Nanobody variants against a bacterial Nudix hydrolase domain-containing protein

An aspartate in an acidic loop marks the site that this nanobody covers on its target, a bacterial Nudix hydrolase domain-containing protein. Nearby lie a glutamate-rich helix and strands bearing basic and aromatic side chains. All structures and changes in binding described here are computed, not measured.

Target sequence: MFEYSAGGVAMREGSVLLIRTHDAKGRTVWGFPKGKLHAGETAQQAAVREVEEETGWRCRIETELPNSEYWFQRKGQRVKKTVRWFRMTPVELAGETDGEVDEVAWVPIGEALGRLTYDTDRDHLKQASGAGAADAG

Starting nanobody sequence: EVQLVESGGGLVQPGGSLRLSCVGSGRLFRFRNVGWYRQAPGQEPEFLARITRRGRAYYADSVKGRFTISRDLAKSTVYLQMDYLKPEDTAVYYCNAERSQFDDEAWGQGTQVTVSS

Predicted starting complex, target first:
Amino acid sequence: MFEYSAGGVAMREGSVLLIRTHDAKGRTVWGFPKGKLHAGETAQQAAVREVEEETGWRCRIETELPNSEYWFQRKGQRVKKTVRWFRMTPVELAGETDGEVDEVAWVPIGEALGRLTYDTDRDHLKQASGAGAADAG
Amino acid sequence: EVQLVESGGGLVQPGGSLRLSCVGSGRLFRFRNVGWYRQAPGQEPEFLARITRRGRAYYADSVKGRFTISRDLAKSTVYLQMDYLKPEDTAVYYCNAERSQFDDEAWGQGTQVTVSS
């Protein structure tokens, strides 16, 4: 069984757009907005939609980043999930957050590496920043 | 954990209407996006509509203009109003509470809708 999602790493002036959520145990999770594709959406369309829903920011895609692929179990069925990631630039703040998100923040890239909860998200940030952005700081 | 129960399905004549209900439990239900899907025998599940926490609605092209999704946060309920029903709408209808940042999601057991004369 296959599942497809898309997400975005929106960047401006040395900062990156992060969201804060909470897991089922109430623990804070900082990461990037992503979500499942709707029928008929391209991955690009889904990424832009999800970033706007989760953060309120309308963004423009600059380039595609390496995707994420992994396996998990759902109700005893094995699922292969692919998440396509895109580096983005904000166009405008088009509304309020509208998903399961506690906070939205523009965070300086150097600070963002420590704030992100998962190593996979740190990888997405490094990929979006290009070669050596964190090392250059 | 969010648990979901659908209701409101049944037999209806072509051109008729039904309103499906999805009642959610769990303290975080009011913060979840909720969608409606349907599945006919031998078919892949089809997305129909989704409503966000703040009430923004999205619809599949196949049901735009005929189906309306809404929610009542006080009753922890999401509705799917289905008008101008066709035999092709015959399916089991499921609601879903999304978790876009995580891999788990909650699904109801489904409610049968049959459109026939």

Residues are numbered sequentially along each chain, not by an antibody scheme. All substitutions are in the binder. Each variant is compared with the reference, the best design so far, initially the starting nanobody.

(1) Y58L+E98T+E105I is predicted to bind much more weakly. In the reference, binder Tyr58 in CDR2 lies against target Arg49 and hydrogen-bonds to target Glu53. In CDR3, binder Glu105 forms salt bridges with target Lys36 and Arg74, while binder Glu98 only grazes the target. Leucine and isoleucine cannot supply those polar bonds, a plausible cost, but the variant has no reliable pose and the substitutions cannot be judged separately.

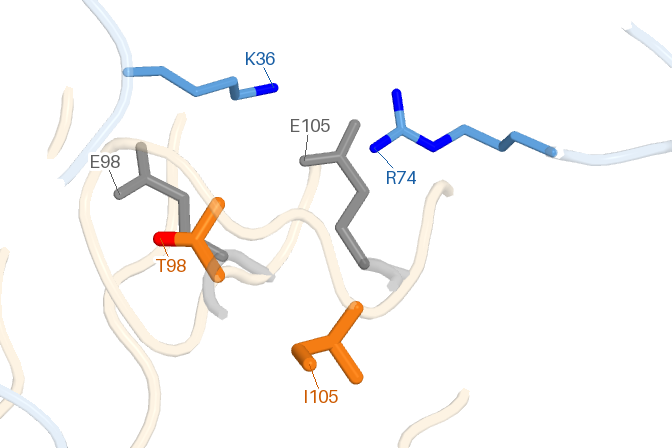
E105I and E98T overlaid on the reference pose near target Lys36 and Arg74, with old side chains gray, new ones orange and target residues blue. Here and below, any dashes link polar atoms that lie close in one sampled model; the discussion ignores those that don't recur across predictions.

(2) R53N+R99P+F102Y also brings a large predicted loss, and no dependable pose. Binder Arg53 (CDR2) and Arg99 (CDR3) make only marginal contact beforehand, whereas binder Phe102 (CDR3) rests on target Asp23 and Val29. Removing positive charge near the acidic loop, constraining CDR3 with proline or adding a hydroxyl to the ring could each contribute.

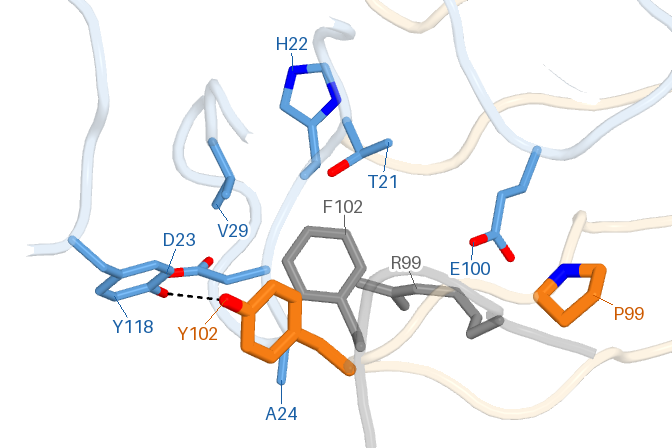
F102Y and R99P near target His22, Asp23, Ala24, Val29 and Glu100.

(3) F31Y+E105D is expected to reduce affinity sharply. Binder Phe31 in CDR1 only brushes target Gly99 and Glu100. Aspartate at binder position 105 keeps the charge but may be too short to reach target Lys36 and Arg74. The variant cannot be placed with confidence, so this remains an inference.

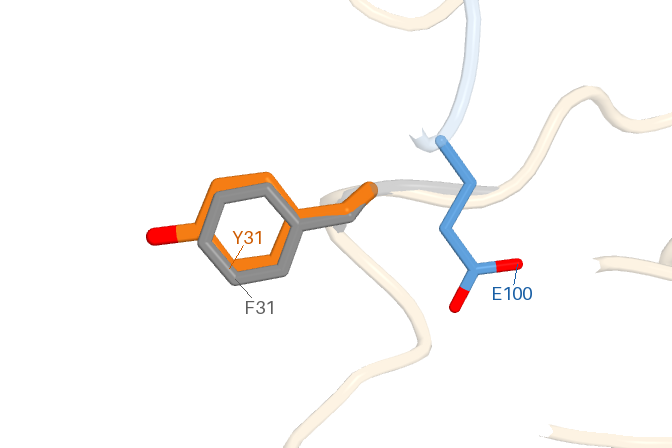
F31Y overlaid on the reference pose beside target Glu100.

(4) R53H underperforms in silico. Binder Arg53 is only loosely in touch with target Thr97, Asp98 and Gly99, and the histidine variant lacks a reliable pose. The contacts explain little, although a shorter, mostly neutral side chain would be less attracted to this acidic loop.

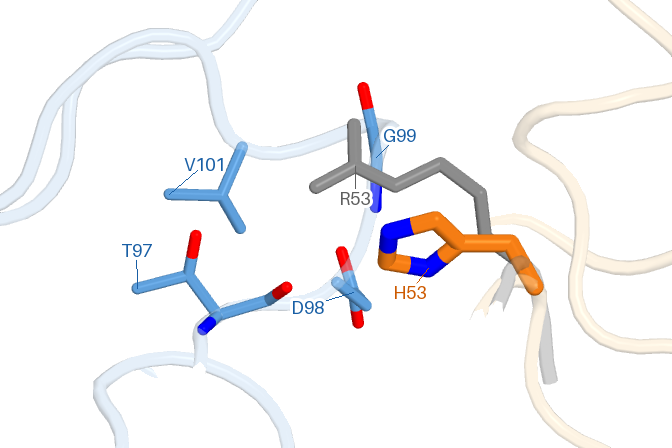
R53H beside target Thr97, Asp98, Gly99 and Val101.

(5) N33K+S100D is predicted to bind more tightly and becomes the reference. Binder Asn33 in CDR1 scarcely reaches the target, but lysine forms salt bridges with Glu50, Glu53 and Glu54 of the target helix. Binder Asp100 in CDR3 gives up the serine's hydrogen bond to target Glu54, makes a backbone hydrogen bond with target Lys34 and lies against Gly35, though it sits close to the same glutamates. Elsewhere, binder Glu98 gains a salt bridge to target Lys36, and binder Arg50 loses one to target Glu53. Placing a cation in the acidic cluster is an attractive explanation, but neither substitution is tested alone.

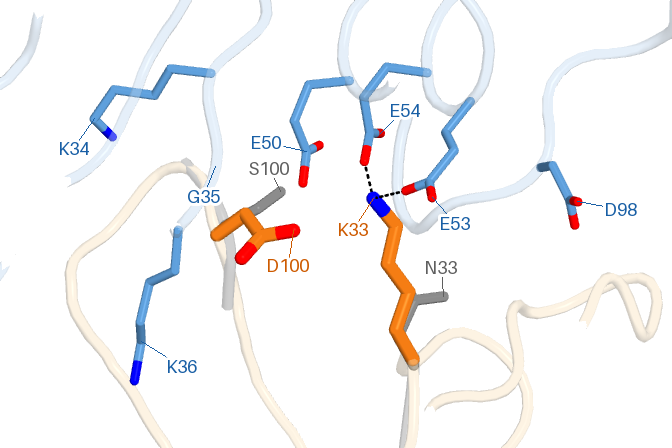
S100D and N33K among target Lys34, Gly35, Glu50, Glu53 and Glu54.

(6) T52L gives a predicted gain and is carried forward. Binder Thr52 in CDR2 hydrogen-bonds to target Asp98 and lies against it. Leucine forfeits that bond but contacts both Asp98 and Glu53, spanning the target's loop and helix. Filling this space appears to be worth more than the hydroxyl, since even acidic side chains offer methylene groups for packing. Binder Leu28 and Phe31 also gain contact with target Ala24 and His22, respectively.

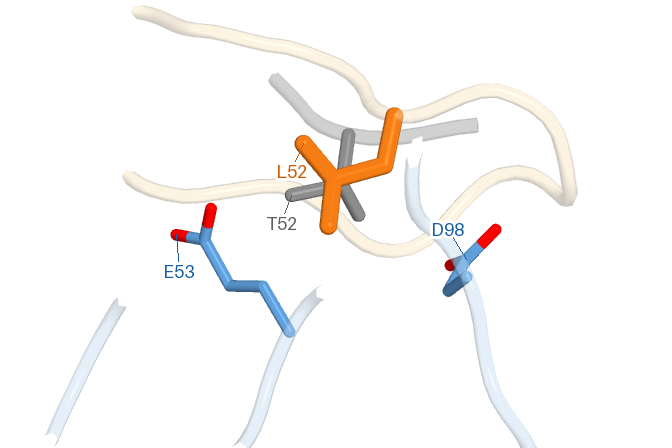
T52L with target Glu53 and Asp98.

(7) R54E+D103E is predicted to weaken binding greatly, and leaves no trustworthy pose. Binder Arg54 in CDR2 sits against target Asp98, where glutamate would bring like charges together. Binder Asp103 in CDR3 forms salt bridges with target Lys34 and Lys81, hydrogen-bonds to Tyr70 and Arg74, and contacts Phe72. An extra methylene could disturb that close fit. Either change could account for the result.

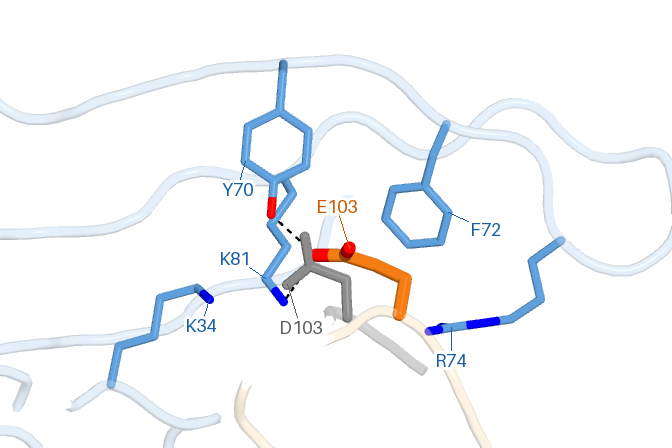
D103E among target Lys34, Tyr70, Phe72, Arg74 and Lys81.

(8) L28F+G55Y outperforms the reference in silico and replaces it. In CDR1, binder Phe28 keeps the leucine's contact with target Ala24 and adds His22. In CDR2, where glycine hardly meets target Asp98, binder Tyr55 lies against it and makes a backbone hydrogen bond. Binder Arg53 gains a backbone bond to Asp98 too, and binder Arg56 a salt bridge to target Glu52. Both rings cover more target surface, and their separate shares are unresolved.

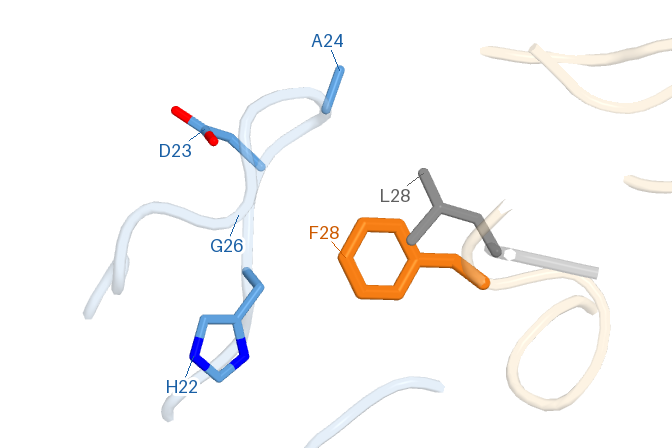
L28F near target His22, Asp23, Ala24 and Gly26.

(9) For L52H+F102K, the predicted loss is large. Binder Leu52 sits between target Glu53 and Asp98, and binder Phe102 now covers target Thr21, His22, Asp23 and Val29. Both nonpolar side chains give way to polar ones of different shape, which probably pack less well despite the acids nearby. No reliable pose is available to confirm this.

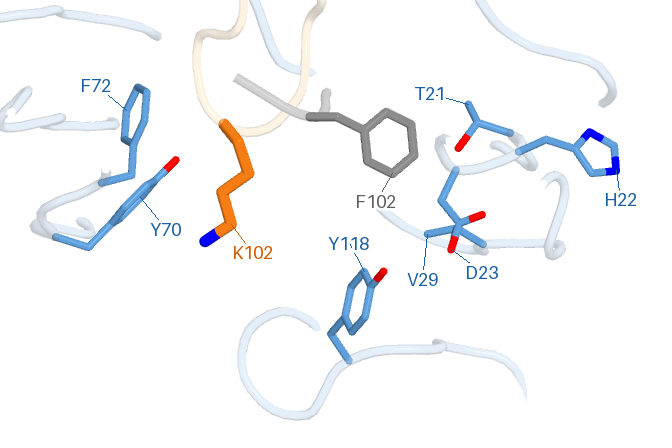
F102K overlaid on the reference pose near target Thr21, His22, Asp23 and Val29.

(10) F102N alone is expected to reduce affinity. Binder Asn102 hydrogen-bonds to the backbone of target His22 but gives up the ring's broad contact from Thr21 to Asp23 and with Val29. Binder Arg53 also loses its backbone bond to target Asp98, while binder Arg54 gains a salt bridge there. In this background, the new polar contacts apparently do not repay the lost packing.

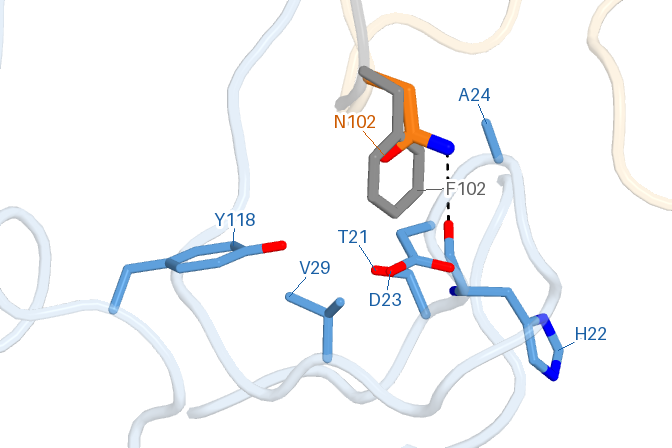
F102N near target Thr21, His22, Asp23 and Val29.

(11) R50S+Y55A underperforms by a wide margin in silico. Binder Arg50 in CDR2 lies against target His38 and hydrogen-bonds to it, whereas serine makes no lasting contact. Binder Ala55 retains almost none of the tyrosine's contact with target Asp98. Both truncations remove interface, so the loss cannot be assigned to one.

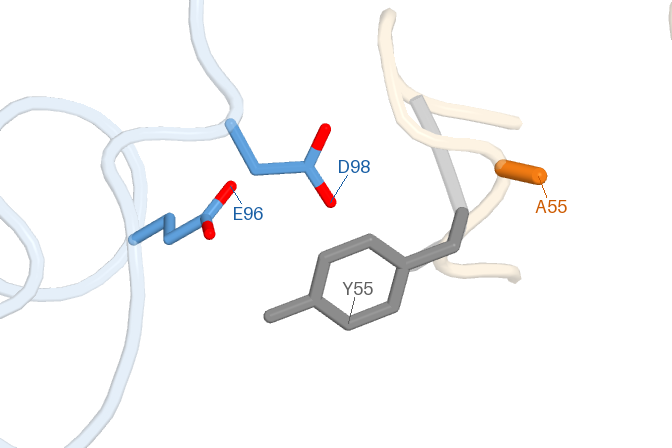
Y55A beside target Glu96 and Asp98.

(12) Y55N is predicted to bind far more weakly. Binder Asn55, like alanine, scarcely touches target Asp98. Binder Arg53 and Arg56 lose their backbone bonds to that residue, and Arg56 its salt bridge to target Glu52. This isolated change suggests that the tyrosine helps seat the surrounding CDR2 loop.

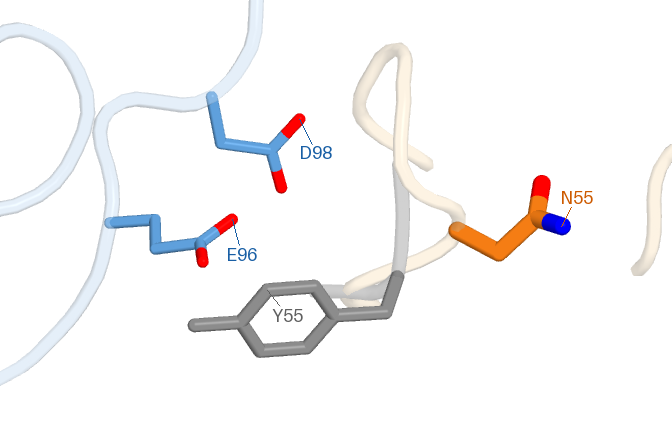
Y55N beside target Glu96 and Asp98.

(13) L52T, a return to the starting residue, gives a large predicted loss. Binder Thr52 recovers its hydrogen bond to target Asp98 but no longer contacts Glu53. Binder Arg53 and Tyr55 lose backbone bonds to Asp98, and binder Arg50 no longer rests on target His38. As in variant 6, the larger nonpolar side chain seems to support CDR2 better.

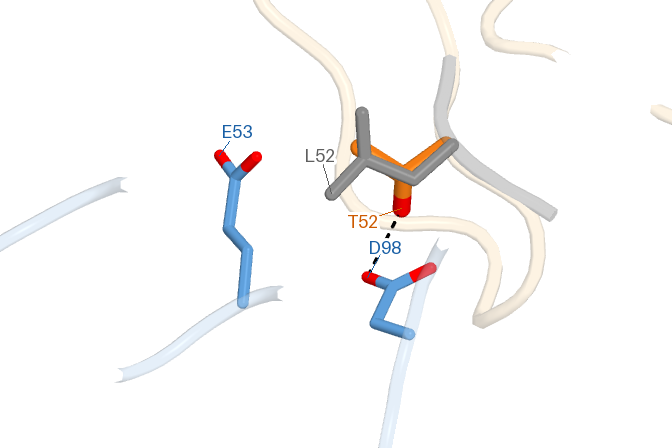
L52T with target Glu53 and Asp98.

(14) F31Y+Y58L is predicted to weaken binding substantially. Binder Tyr58 contacts target His38, Arg49 and Glu53 and hydrogen-bonds to the last, while leucine only grazes Glu53. Binder Tyr31 makes no lasting contact, where phenylalanine lay against target Glu100. The pose shifts, loosening the packing of binder Phe28, Arg50 and Leu52. Loss of the ring and hydroxyl at position 58 is a plausible cause, though it is not isolated.

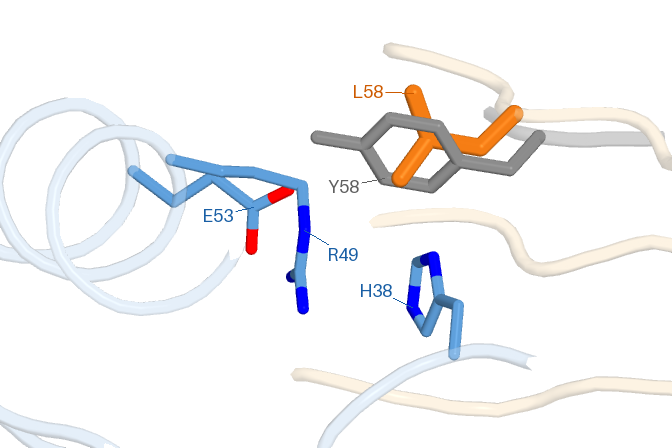
Y58L near target His38, Arg49 and Glu53.

(15) F31Y+R32Y+F102N is expected to enhance affinity and becomes the reference. Binder Tyr31 keeps the contact with target Glu100, adds His22 and Asp102, and hydrogen-bonds to Asp102. Binder position 32 in CDR1 has no steady contact as either arginine or tyrosine. Binder Asn102 only skims target His22, Asp23 and Ala24, giving up the phenylalanine's packing. The new Tyr31 contacts may compensate, but no substitution can be credited individually. F102N is unfavorable alone and F31Y appears in two weaker variants, so context seems to matter.

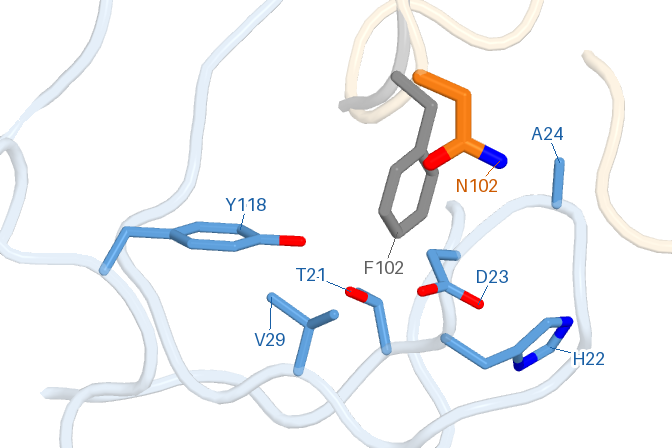
F102N near target His22, Asp23 and Ala24.

Variant 15 is the best design overall. It carries L28F+F31Y+R32Y+N33K+T52L+G55Y+S100D+F102N, has a confidently modelled interface and is predicted to bind much more tightly than the starting nanobody.

Final nanobody sequence: EVQLVESGGGLVQPGGSLRLSCVGSGRFFRYYKVGWYRQAPGQEPEFLARILRRYRAYYADSVKGRFTISRDLAKSTVYLQMDYLKPEDTAVYYCNAERDQNDDEAWGQGTQVTVSS

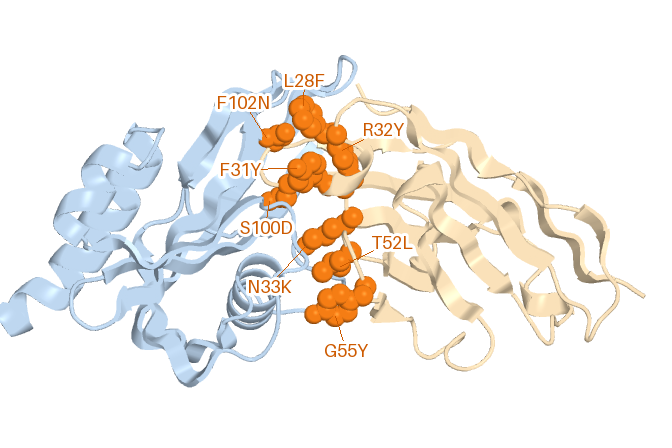
The final complex, with the target pale blue, the binder pale orange and side chains that differ from the start as orange spheres.

The predictions favor a binder whose CDR2 closes around target Asp98 through packing and backbone hydrogen bonds. The clearest preferences, from single substitutions, are leucine at binder position 52, tyrosine at 55 and arginine at 53. Along the acidic helix and neighboring His38, the best design uses binder Lys33, Arg50, Arg56 and Tyr58. The target's basic residues are met by CDR3 acids, with binder Glu98, Asp100, Asp103 and Glu105 pairing with target Lys34, Lys36, Arg74 and Lys81. Aromatic rings at binder positions 28 and 31 cover target His22.

The predictions disfavor small polar residues at binder positions 52 and 55, histidine at 53, and asparagine at 102 without accompanying changes. On weaker evidence from combined substitutions, they also argue against an acid at 54, shrinking Arg50 or Tyr58, and altering Asp103 or Glu105, even when the charge is preserved.